# A nanobody against a YCII-related domain protein

## The starting interface

The starting design is a nanobody that meets its target, a YCII-related domain-containing protein from Pseudomonadota, with all three CDR loops.

Target sequence: MNDYIILMLNDAPGGGDWDCYIAGLRQTGHFDGGSSIGDGVRLRKGDADQPAGLAVTGFLHVRAASIDDAKRYLAGNPDYEAGGSVEIRELPRG

Starting nanobody: QVQLQESGGGLVQAGSSLRLACAATGSVSSILRMGWYRQAPGKQRGMVAIIASSGSTYYADSVKGRFTISRDNAKNTVYLQMNSLKPEDTATYYCHALIQFDGELFTYAESYWGQGTQVTVSS

In silico complex, binder last:
Amino acid sequence: MNDYIILMLNDAPGGGDWDCYIAGLRQTGHFDGGSSIGDGVRLRKGDADQPAGLAVTGFLHVRAASIDDAKRYLAGNPDYEAGGSVEIRELPRG
Amino acid sequence: QVQLQESGGGLVQAGSSLRLACAATGSVSSILRMGWYRQAPGKQRGMVAIIASSGSTYYADSVKGRFTISRDNAKNTVYLQMNSLKPEDTATYYCHALIQFDGELFTYAESYWGQGTQVTVSS
């Protein structure tokens, strides 16, 4: 099993049933948590602070056998089902 | 359980100013960001100006220097001051809020939209 992060991007129109979706993810036994993502700051030593941007609105941490298997977790995802963009990336273990 | 009420649109001549307001009501304790998108006929809806909970502001390149977003936290209201309006600013302007909700052991963000207000700029 590999670790993946699912990123909800800043283009979802809204709506859907997040509680139902998360309950389904928990039933898989392969959901390791998630959160909304708020504003932040970009820092570089010696530079003025910069805004972090608006690219992402939340994340989910899941386990799957492959990135293709991880795509199955998008079924019922409120942002994805409403037409929002979602990104899946591997979290390598090293 | 969140409602967004927009006001301030209208028909104006090029070079004029308008001020849009959007008030959020209901369960609005955790607004992550709030602001304005616009859509002209035949085009996709695009970001105009957003203010985040931190106070950071974000603007589309086409409105930088002309539009200013501000916030009144006590009223859960954002304002868009639109100066030096051009015919290409003609669009339906939609208020948007991204609001966090807490579940047990997780949180998520959900988008809310106003019904839109028309801004028409004549040459």
């Amino acid at each position: 099993m590999n670790d993946y992060i699912i990123l909800m991007l800043n283009d979802a129109p809204g709506g859907g049933d997040w509680d139902c979706y998360i309950a389904g993810l928990r039933q898989t036994g392969h959901f390791d948590g998630g959160s909304s993502i708020g504003d932040g700051v970009r820092l570089r030593k010696g530079d003025a602070d910069q805004p972090a941007g608006l690219a992402v609105t939340g994340f989910l941490h899941v386990r799957a056998a492959s990135i293709d298997d991880a795509k199955r977790y998008l079924a019922g995802n409120p942002d994805y089902e409403a037409g929002g963009s979602v990104e899946i990336r591997e979290l390598p273990r090293g | 359980q969140v409602q967004l009420q927009e006001s301030g649109g209208g028909l104006v001549q090029a070079g004029s100013s308008l001020r849009l307001a959007c008030a959020a009501t209901g369960s609005v304790s955790s607004i992550l960001r709030m602001g304005w998108y616009r859509q002209a006929p035949g085009k996709q809806r695009g970001m105009v100006a957003i203010i985040a909970s931190s106070g950071s502001t974000y603007y589309a390149d086409s409105v930088k220097g002309r539009f200013t977003i501000s916030r009144d936290n006590a009223k859960n209201t954002v304002y868009l001051q639109m100066n030096s309006l051009k015919p290409e600013d003609t669009a339906t302007y939609y208020c948007h809020a991204l609001i966090q909700f807490d579940g047990e052991l997780f949180t998520y963000a959900e988008s809310y939209w106003g019904q839109g207000t028309q801004v028409t700029v004549s040459s």

Residues are numbered sequentially along each chain, not by an antibody scheme. All structures and binding outcomes here come from computation, and none has been measured.

In CDR1, R33 reaches target N10, L54 and V56. CDR2 gathers around target D39, which forms hydrogen bonds with binder S54, S56 and Y58. In CDR3, Q100 and T107 bond to the target strand at S36, while F106 and Y108 rest against target helix residues I22 and W18. Binder E110 and framework residue W113 bond to the target backbone at G15 and P13.

Each variant is built on, and compared with, the best design so far, called the working design.

## Across the three loops

Say we substitute R to H at position 33. Gain, loss, or no real change in binding?

Prediction: Gain. Binder R33 hydrogen-bonds to target N10 and the backbone of L54 and V56, and lies against L54. Histidine keeps only the L54 packing. The contacts alone do not explain the gain, though a compact ring may be easier to settle here than a long, charged chain. H33 joins the working design.

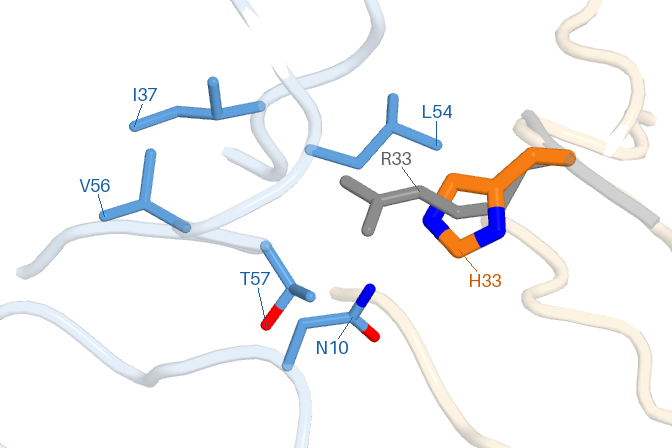
R to H at position 33 near target N10, L54 and V56, with the old side chain gray, the new one orange and target residues blue. These views use one predicted model apiece and draw its polar contacts as dashes; some don't hold up in repeat predictions, and the text doesn't count them.

Is binding better after G to Y at position 103, or not?

Prediction: Not. It is far worse. Binder G103 only grazes target D19, and the tyrosine variant has no reliable modelled placement. Glycine may allow a CDR3 bend, or a close approach, that a large side chain prevents. G103 stays.

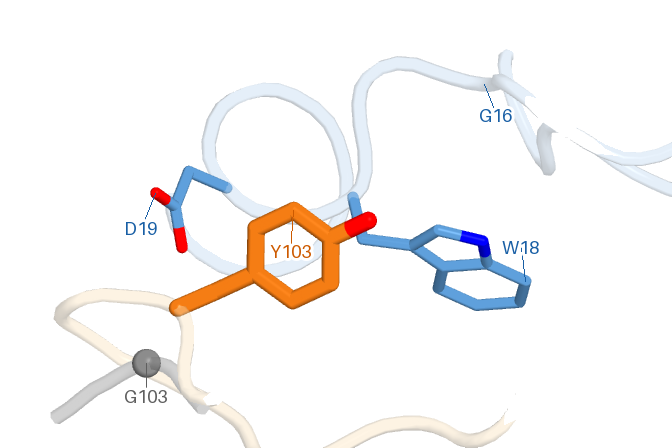
G to Y at position 103, with target G16, W18 and D19.

If S to H at position 56 and E to Q at position 110 were made, would binding suffer?

Prediction: No, binding would improve. Binder H56 keeps serine's hydrogen bond to target D39 and adds packing against D39 and P51. Q110, like glutamate, lies against target G15 and bonds to its backbone. A larger contact surface and one less negative charge against an acidic target could each help, but their shares are unknown. Both are carried forward.

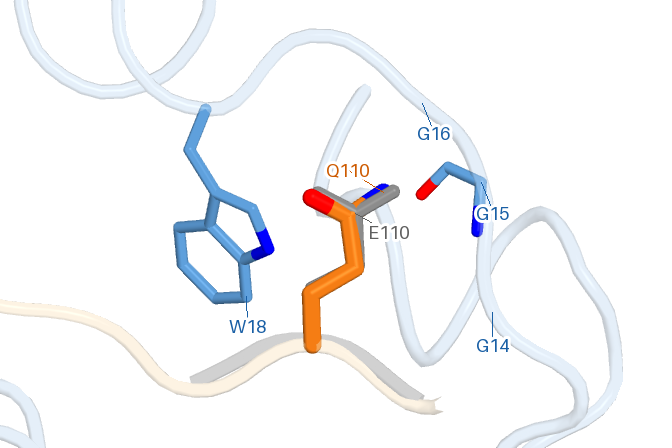
E to Q at position 110, with target G14, G15, G16 and W18.

## CDR3 along the target's strands and helix

Is binding lost with Q to I at position 100 and T to R at position 107?

Prediction: Yes, binding declines sharply. Binder Q100 bonds to target S36, and T107 bonds to S35 and S36, including a backbone-to-backbone link. Both replacements merely brush S36, and binder Q110 loses its bond to target G15. Binder E104 and L105 gain backbone bonds to target D19, but E104 now sits near that like charge. The pair appears to pull CDR3 off the strand and is dropped.

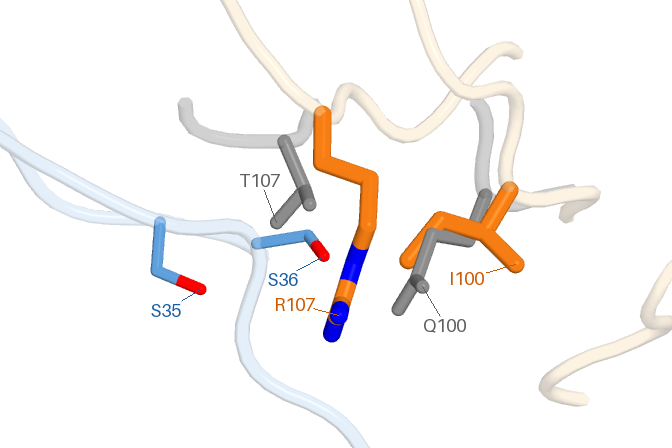
T to R at position 107 and Q to I at position 100, with target S35 and S36.

Would the binder bind better or worse after L to D at position 98 and G to I at position 103?

Prediction: Much worse. Binder L98 rests on target T57, and G103 lies at the edge of target D19. The variant yields no dependable complex. A charge at a packing site and a branched residue in place of glycine are both plausible causes. Neither is kept.

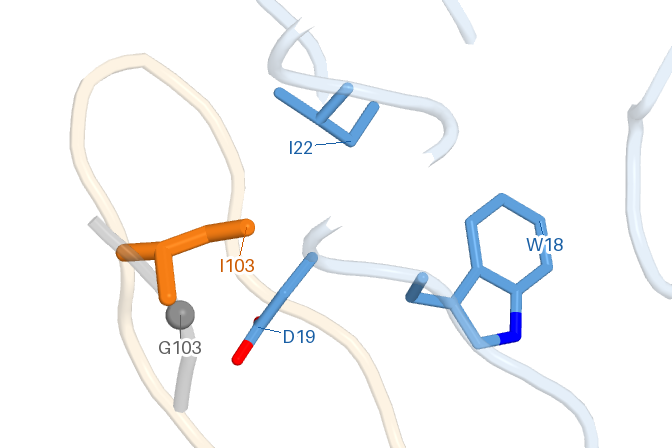
G to I at position 103, with target W18, D19 and I22.

Say we make F to N at position 106 and A to R at position 109. Gain, loss, or no real change?

Prediction: A large loss. Binder F106 covers target I22, while A109 lightly touches target W18, S36, T57 and D79. The variant cannot be placed with confidence. Asparagine gives up a hydrophobic ring, and arginine may not fit where alanine does. The working design stands.

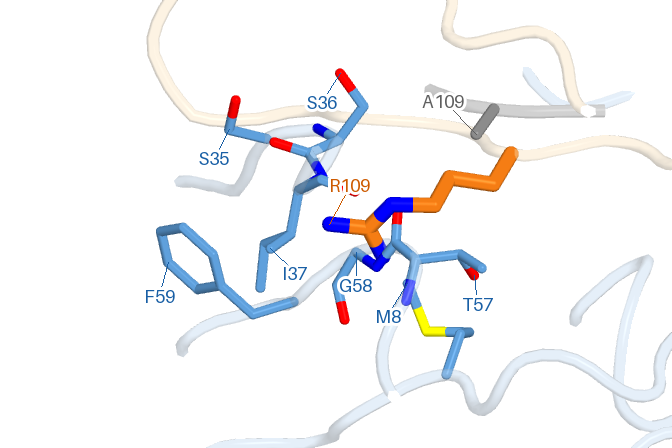
A to R at position 109, laid onto the earlier design's pose, with target S35, S36, T57 and F59.

Is binding better after Q to H at position 100, or not?

Prediction: Not better; about the same. Histidine hydrogen-bonds to target S36 just as glutamine does, suggesting that either polar side chain can serve. Q100 stays.

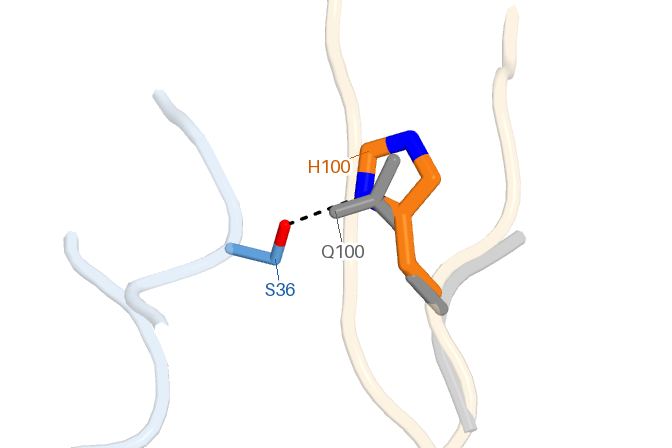
Q to H at position 100, with target S36.

## The D39 and L54 loops, and CDR3 across from them

If S to T at position 54 and E to Y at position 104 were made, would binding suffer?

Prediction: No, it would improve. Threonine retains serine's hydroxyl, along with its bond and packing to target D39. Binder E104 has no persistent contact in the working design, whereas Y104 and its neighbor L105 both make backbone hydrogen bonds to target R26. The CDR3 tip may be better seated, although neither substitution is tested alone. Both enter the working design.

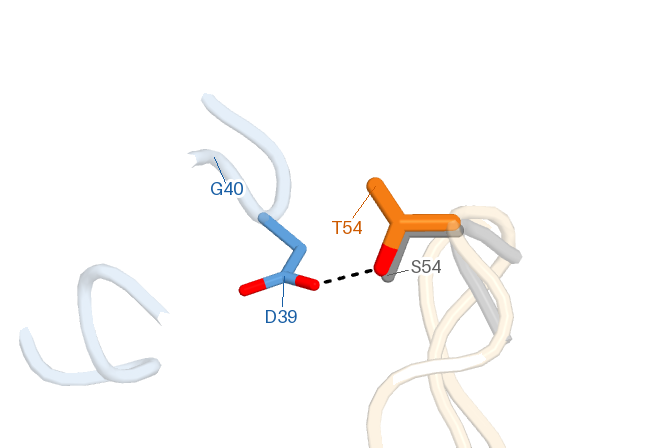
S to T at position 54, with target D39 and G40.

Is binding lost with Y to V at position 58 and F to L at position 106?

Prediction: Yes, it falls steeply. Binder Y58 spreads over target D39, P51, G53 and L54, bonding to D39 and the G53 backbone. Binder F106 lies on target W18 and I22. With both rings gone, no convincing binding position emerges, perhaps because two separate patches lose coverage at once. The pair is discarded.

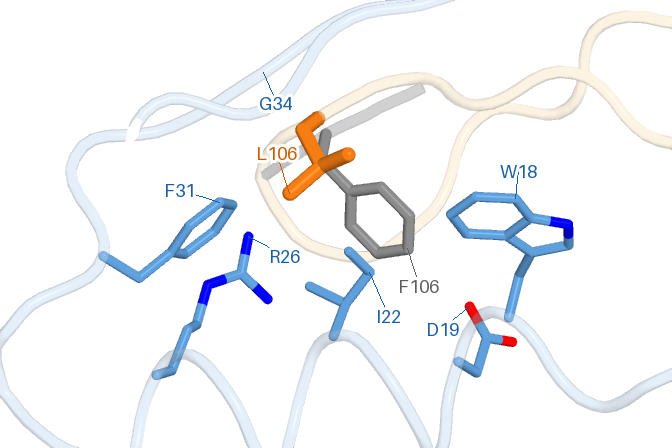
F to L at position 106, with target W18, I22, R26 and F31.

Would the binder bind better or worse after Y to F at position 58?

Prediction: Neither, it should be similar. Phenylalanine loses the hydrogen bonds to target D39 and G53 but still lies against D39, P51, G53 and L54. The ring therefore seems to matter more than the hydroxyl. Y58 remains.

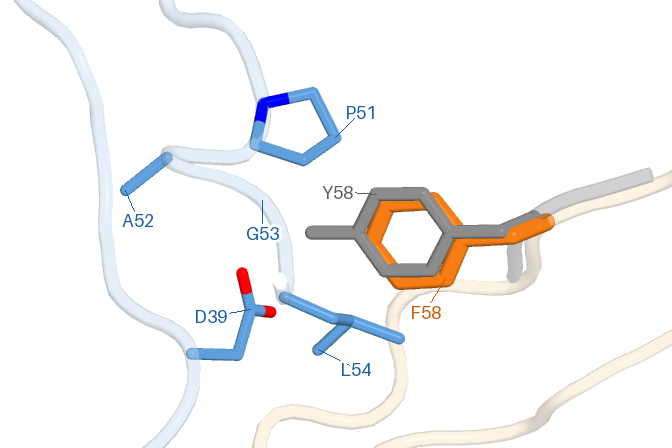
Y to F at position 58, with target D39, P51, G53 and L54.

Say we substitute H to S at position 33. Gain, loss, or no real change?

Prediction: Loss. Binder H33 leans on target L54, whereas serine makes no lasting contact. Although histidine outperforms the longer arginine, the side chain apparently still has to reach L54. H33 is retained.

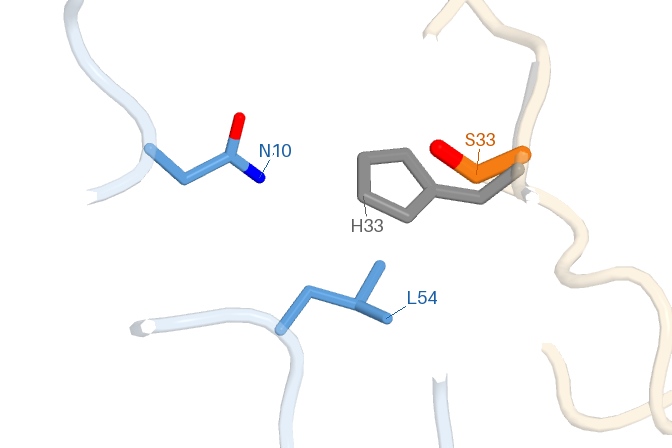
H to S at position 33, with target N10 and L54.

Is binding better after Y to I at position 58 and S to L at position 111, or not?

Prediction: Not. It is much worse, and the modelled complex is unreliable. Isoleucine lacks the flat face that binder Y58 presents to target P51, G53 and L54. Leucine lacks the hydroxyl of binder S111, which bonds to the target's A12 backbone. Either change could be responsible, and both are dropped.

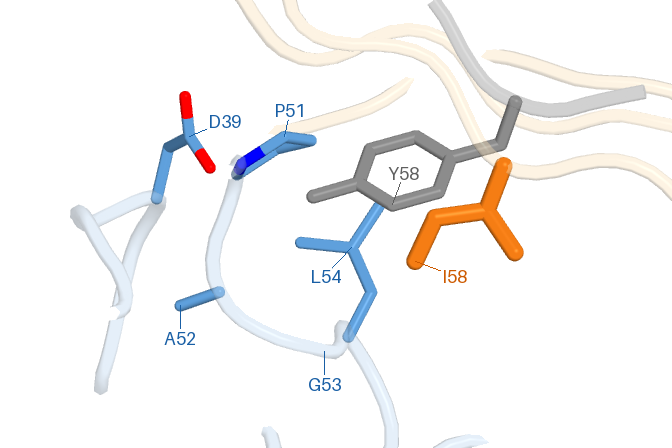
Y to I at position 58, with target D39, P51, G53 and L54.

If Y to F at position 58 and L to I at position 105 were made, would binding suffer?

Prediction: Yes, binding would suffer. Binder F58 again keeps the packing without the hydrogen bonds. I105 presses against target R26, but the backbone bonds from binder positions 104 and 105 to R26 disappear. Since F58 alone changes little, isoleucine is the likely cause, perhaps because branching beside the backbone reshapes the loop. Neither is adopted.

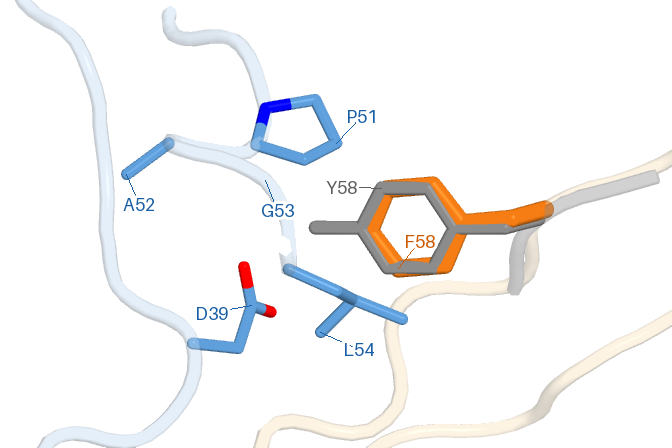
Y to F at position 58, with target D39, P51, G53 and L54.

Is binding lost with Y to L at position 58?

Prediction: Yes, it declines greatly. Leucine holds none of tyrosine's contacts with target D39, P51, G53 and L54. Set beside the tolerated phenylalanine, this suggests that hydrophobicity is insufficient and the site needs an aromatic ring's reach and flatness. Y58 stays.

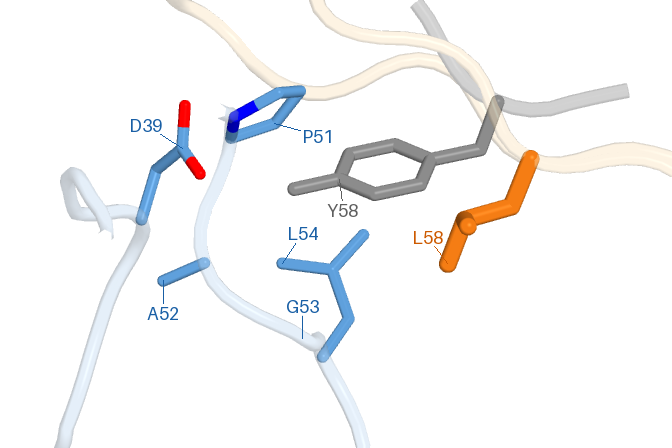
Y to L at position 58, with target D39, P51, G53 and L54.

Would the binder bind better or worse after H to L at position 56 and Y to T at position 108?

Prediction: Far worse, with no trustworthy arrangement on the target. In the working design, H56 bonds to target D39 and the G40 backbone and touches P51, while Y108 rests on target W18. Leucine's side chain cannot hydrogen-bond, and threonine offers tryptophan much less surface. The two effects cannot be separated, and neither substitution is kept.

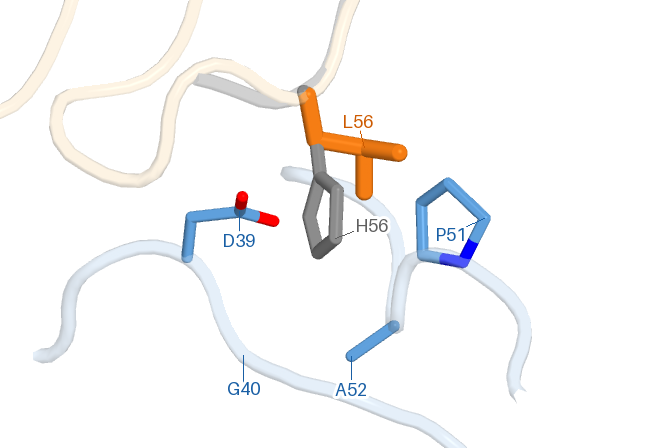
H to L at position 56, laid onto the earlier design's pose, with target D39, G40 and P51.

## The W18 and I22 helix, and the surrounding loops

Say we substitute F to Y at position 106. Gain, loss, or no real change?

Prediction: No real change. Binder F106 contacts target W18 and I22, and tyrosine keeps the I22 contact. The retained ring appears sufficient, with no evident benefit from the hydroxyl. F106 remains.

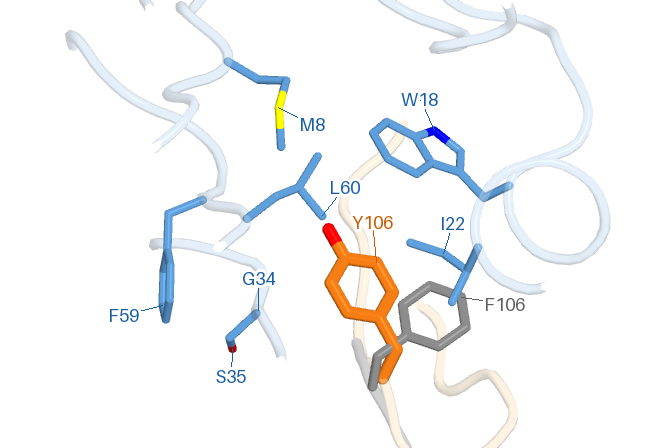
F to Y at position 106, with target W18, I22, G34 and S35.

Is binding better after F to L at position 106, or not?

Prediction: Not. It is worse. Leucine still meets target I22 and picks up F31, but leaves W18. Binder Y104 and L105 also lose their backbone bonds to target R26. Tyrosine can leave W18 without penalty, so the ring's more important role may be to position the CDR3 tip. The substitution is dropped.

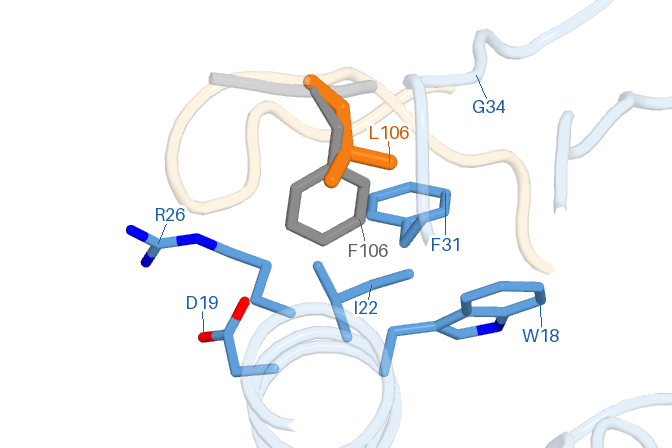
F to L at position 106, with target W18, I22, R26 and F31.

If A to Y at position 52 and F to Y at position 106 were made, would binding suffer?

Prediction: Yes, severely. Binder Y106 lies on target W18 and I22, as phenylalanine does. Y52 keeps alanine's contact with target D39 and extends to L54, but binder H33 loses L54 and Y58 loses both its bond and its packing to D39. Because Y106 alone is neutral, the likely cause is Y52 crowding its neighbors. Neither is carried forward.

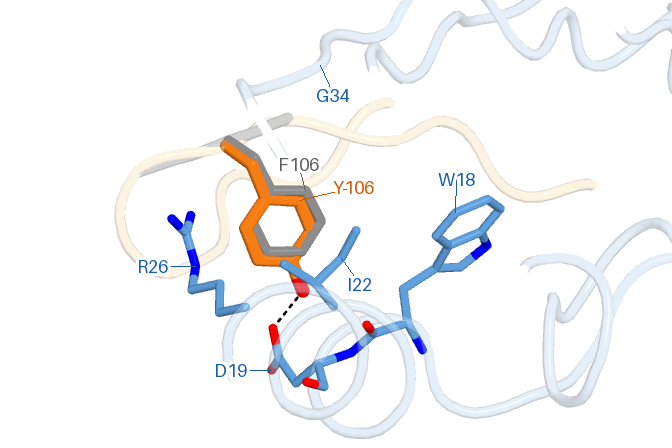
F to Y at position 106, with target W18, I22 and R26.

Is binding lost with H to N at position 33 and Q to I at position 110?

Prediction: Yes, by a wide margin. Binder N33 still touches target L54. I110 gives up glutamine's bond and packing to target G15, only skimming G14, G15 and W18. Binder L32 loses target G38, while F106 gains target S35. An exposed backbone plausibly suits a polar partner better, but N33 may contribute to the loss too. Both are left out.

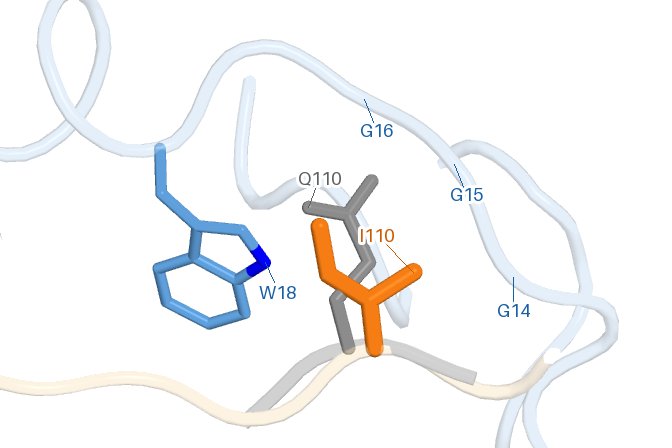
Q to I at position 110, with target G14, G15, G16 and W18.

## What the target asks of a binder

The best design overall carries R to H at position 33, S to T at 54, S to H at 56, E to Y at 104 and E to Q at 110. It is predicted to bind far better than the start, with a confidently modelled interface.

Final nanobody: QVQLQESGGGLVQAGSSLRLACAATGSVSSILHMGWYRQAPGKQRGMVAIIASTGHTYYADSVKGRFTISRDNAKNTVYLQMNSLKPEDTATYYCHALIQFDGYLFTYAQSYWGQGTQVTVSS

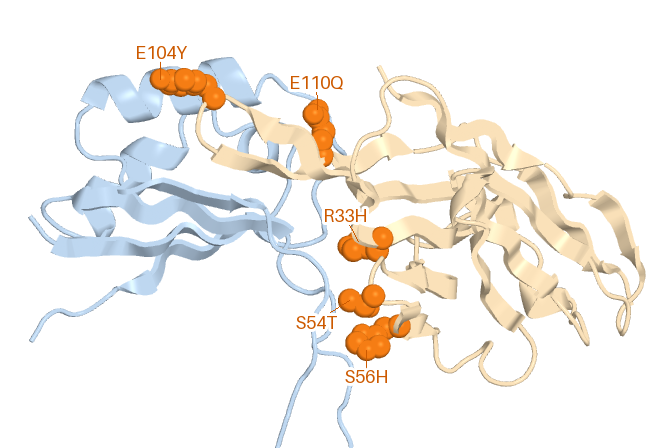
The whole final complex, with the target pale blue, the binder pale orange and side chains that differ from the start as orange spheres.

Around target D39 and L54, the predictions favor an aromatic ring at binder position 58, either tyrosine or phenylalanine, and histidine at 33. They also favor hydrogen-bonding neighbors for D39, such as T54 and H56, with a small residue at 52 to leave them room.

Along the target helix, they favor an aromatic residue at binder position 106 and a CDR3 tip, with G103, Y104 and L105, whose backbone can bond to target R26. At target S35 and S36, the preferred designs keep binder T107 and glutamine or histidine at 100. Polar Q110 and S111 meet the backbone of the target's A12 to G15 loop. Binder L98 and Y108 supply further packing, though these, like T107, Q110 and S111, are only ever changed in pairs.

The predictions argue against aliphatic replacements for the rings at 58 and 106, serine at 33, bulk at 52 or 103, and probably isoleucine at 105. They also discourage trading the polar contacts for hydrophobic side chains, although that evidence comes from paired substitutions.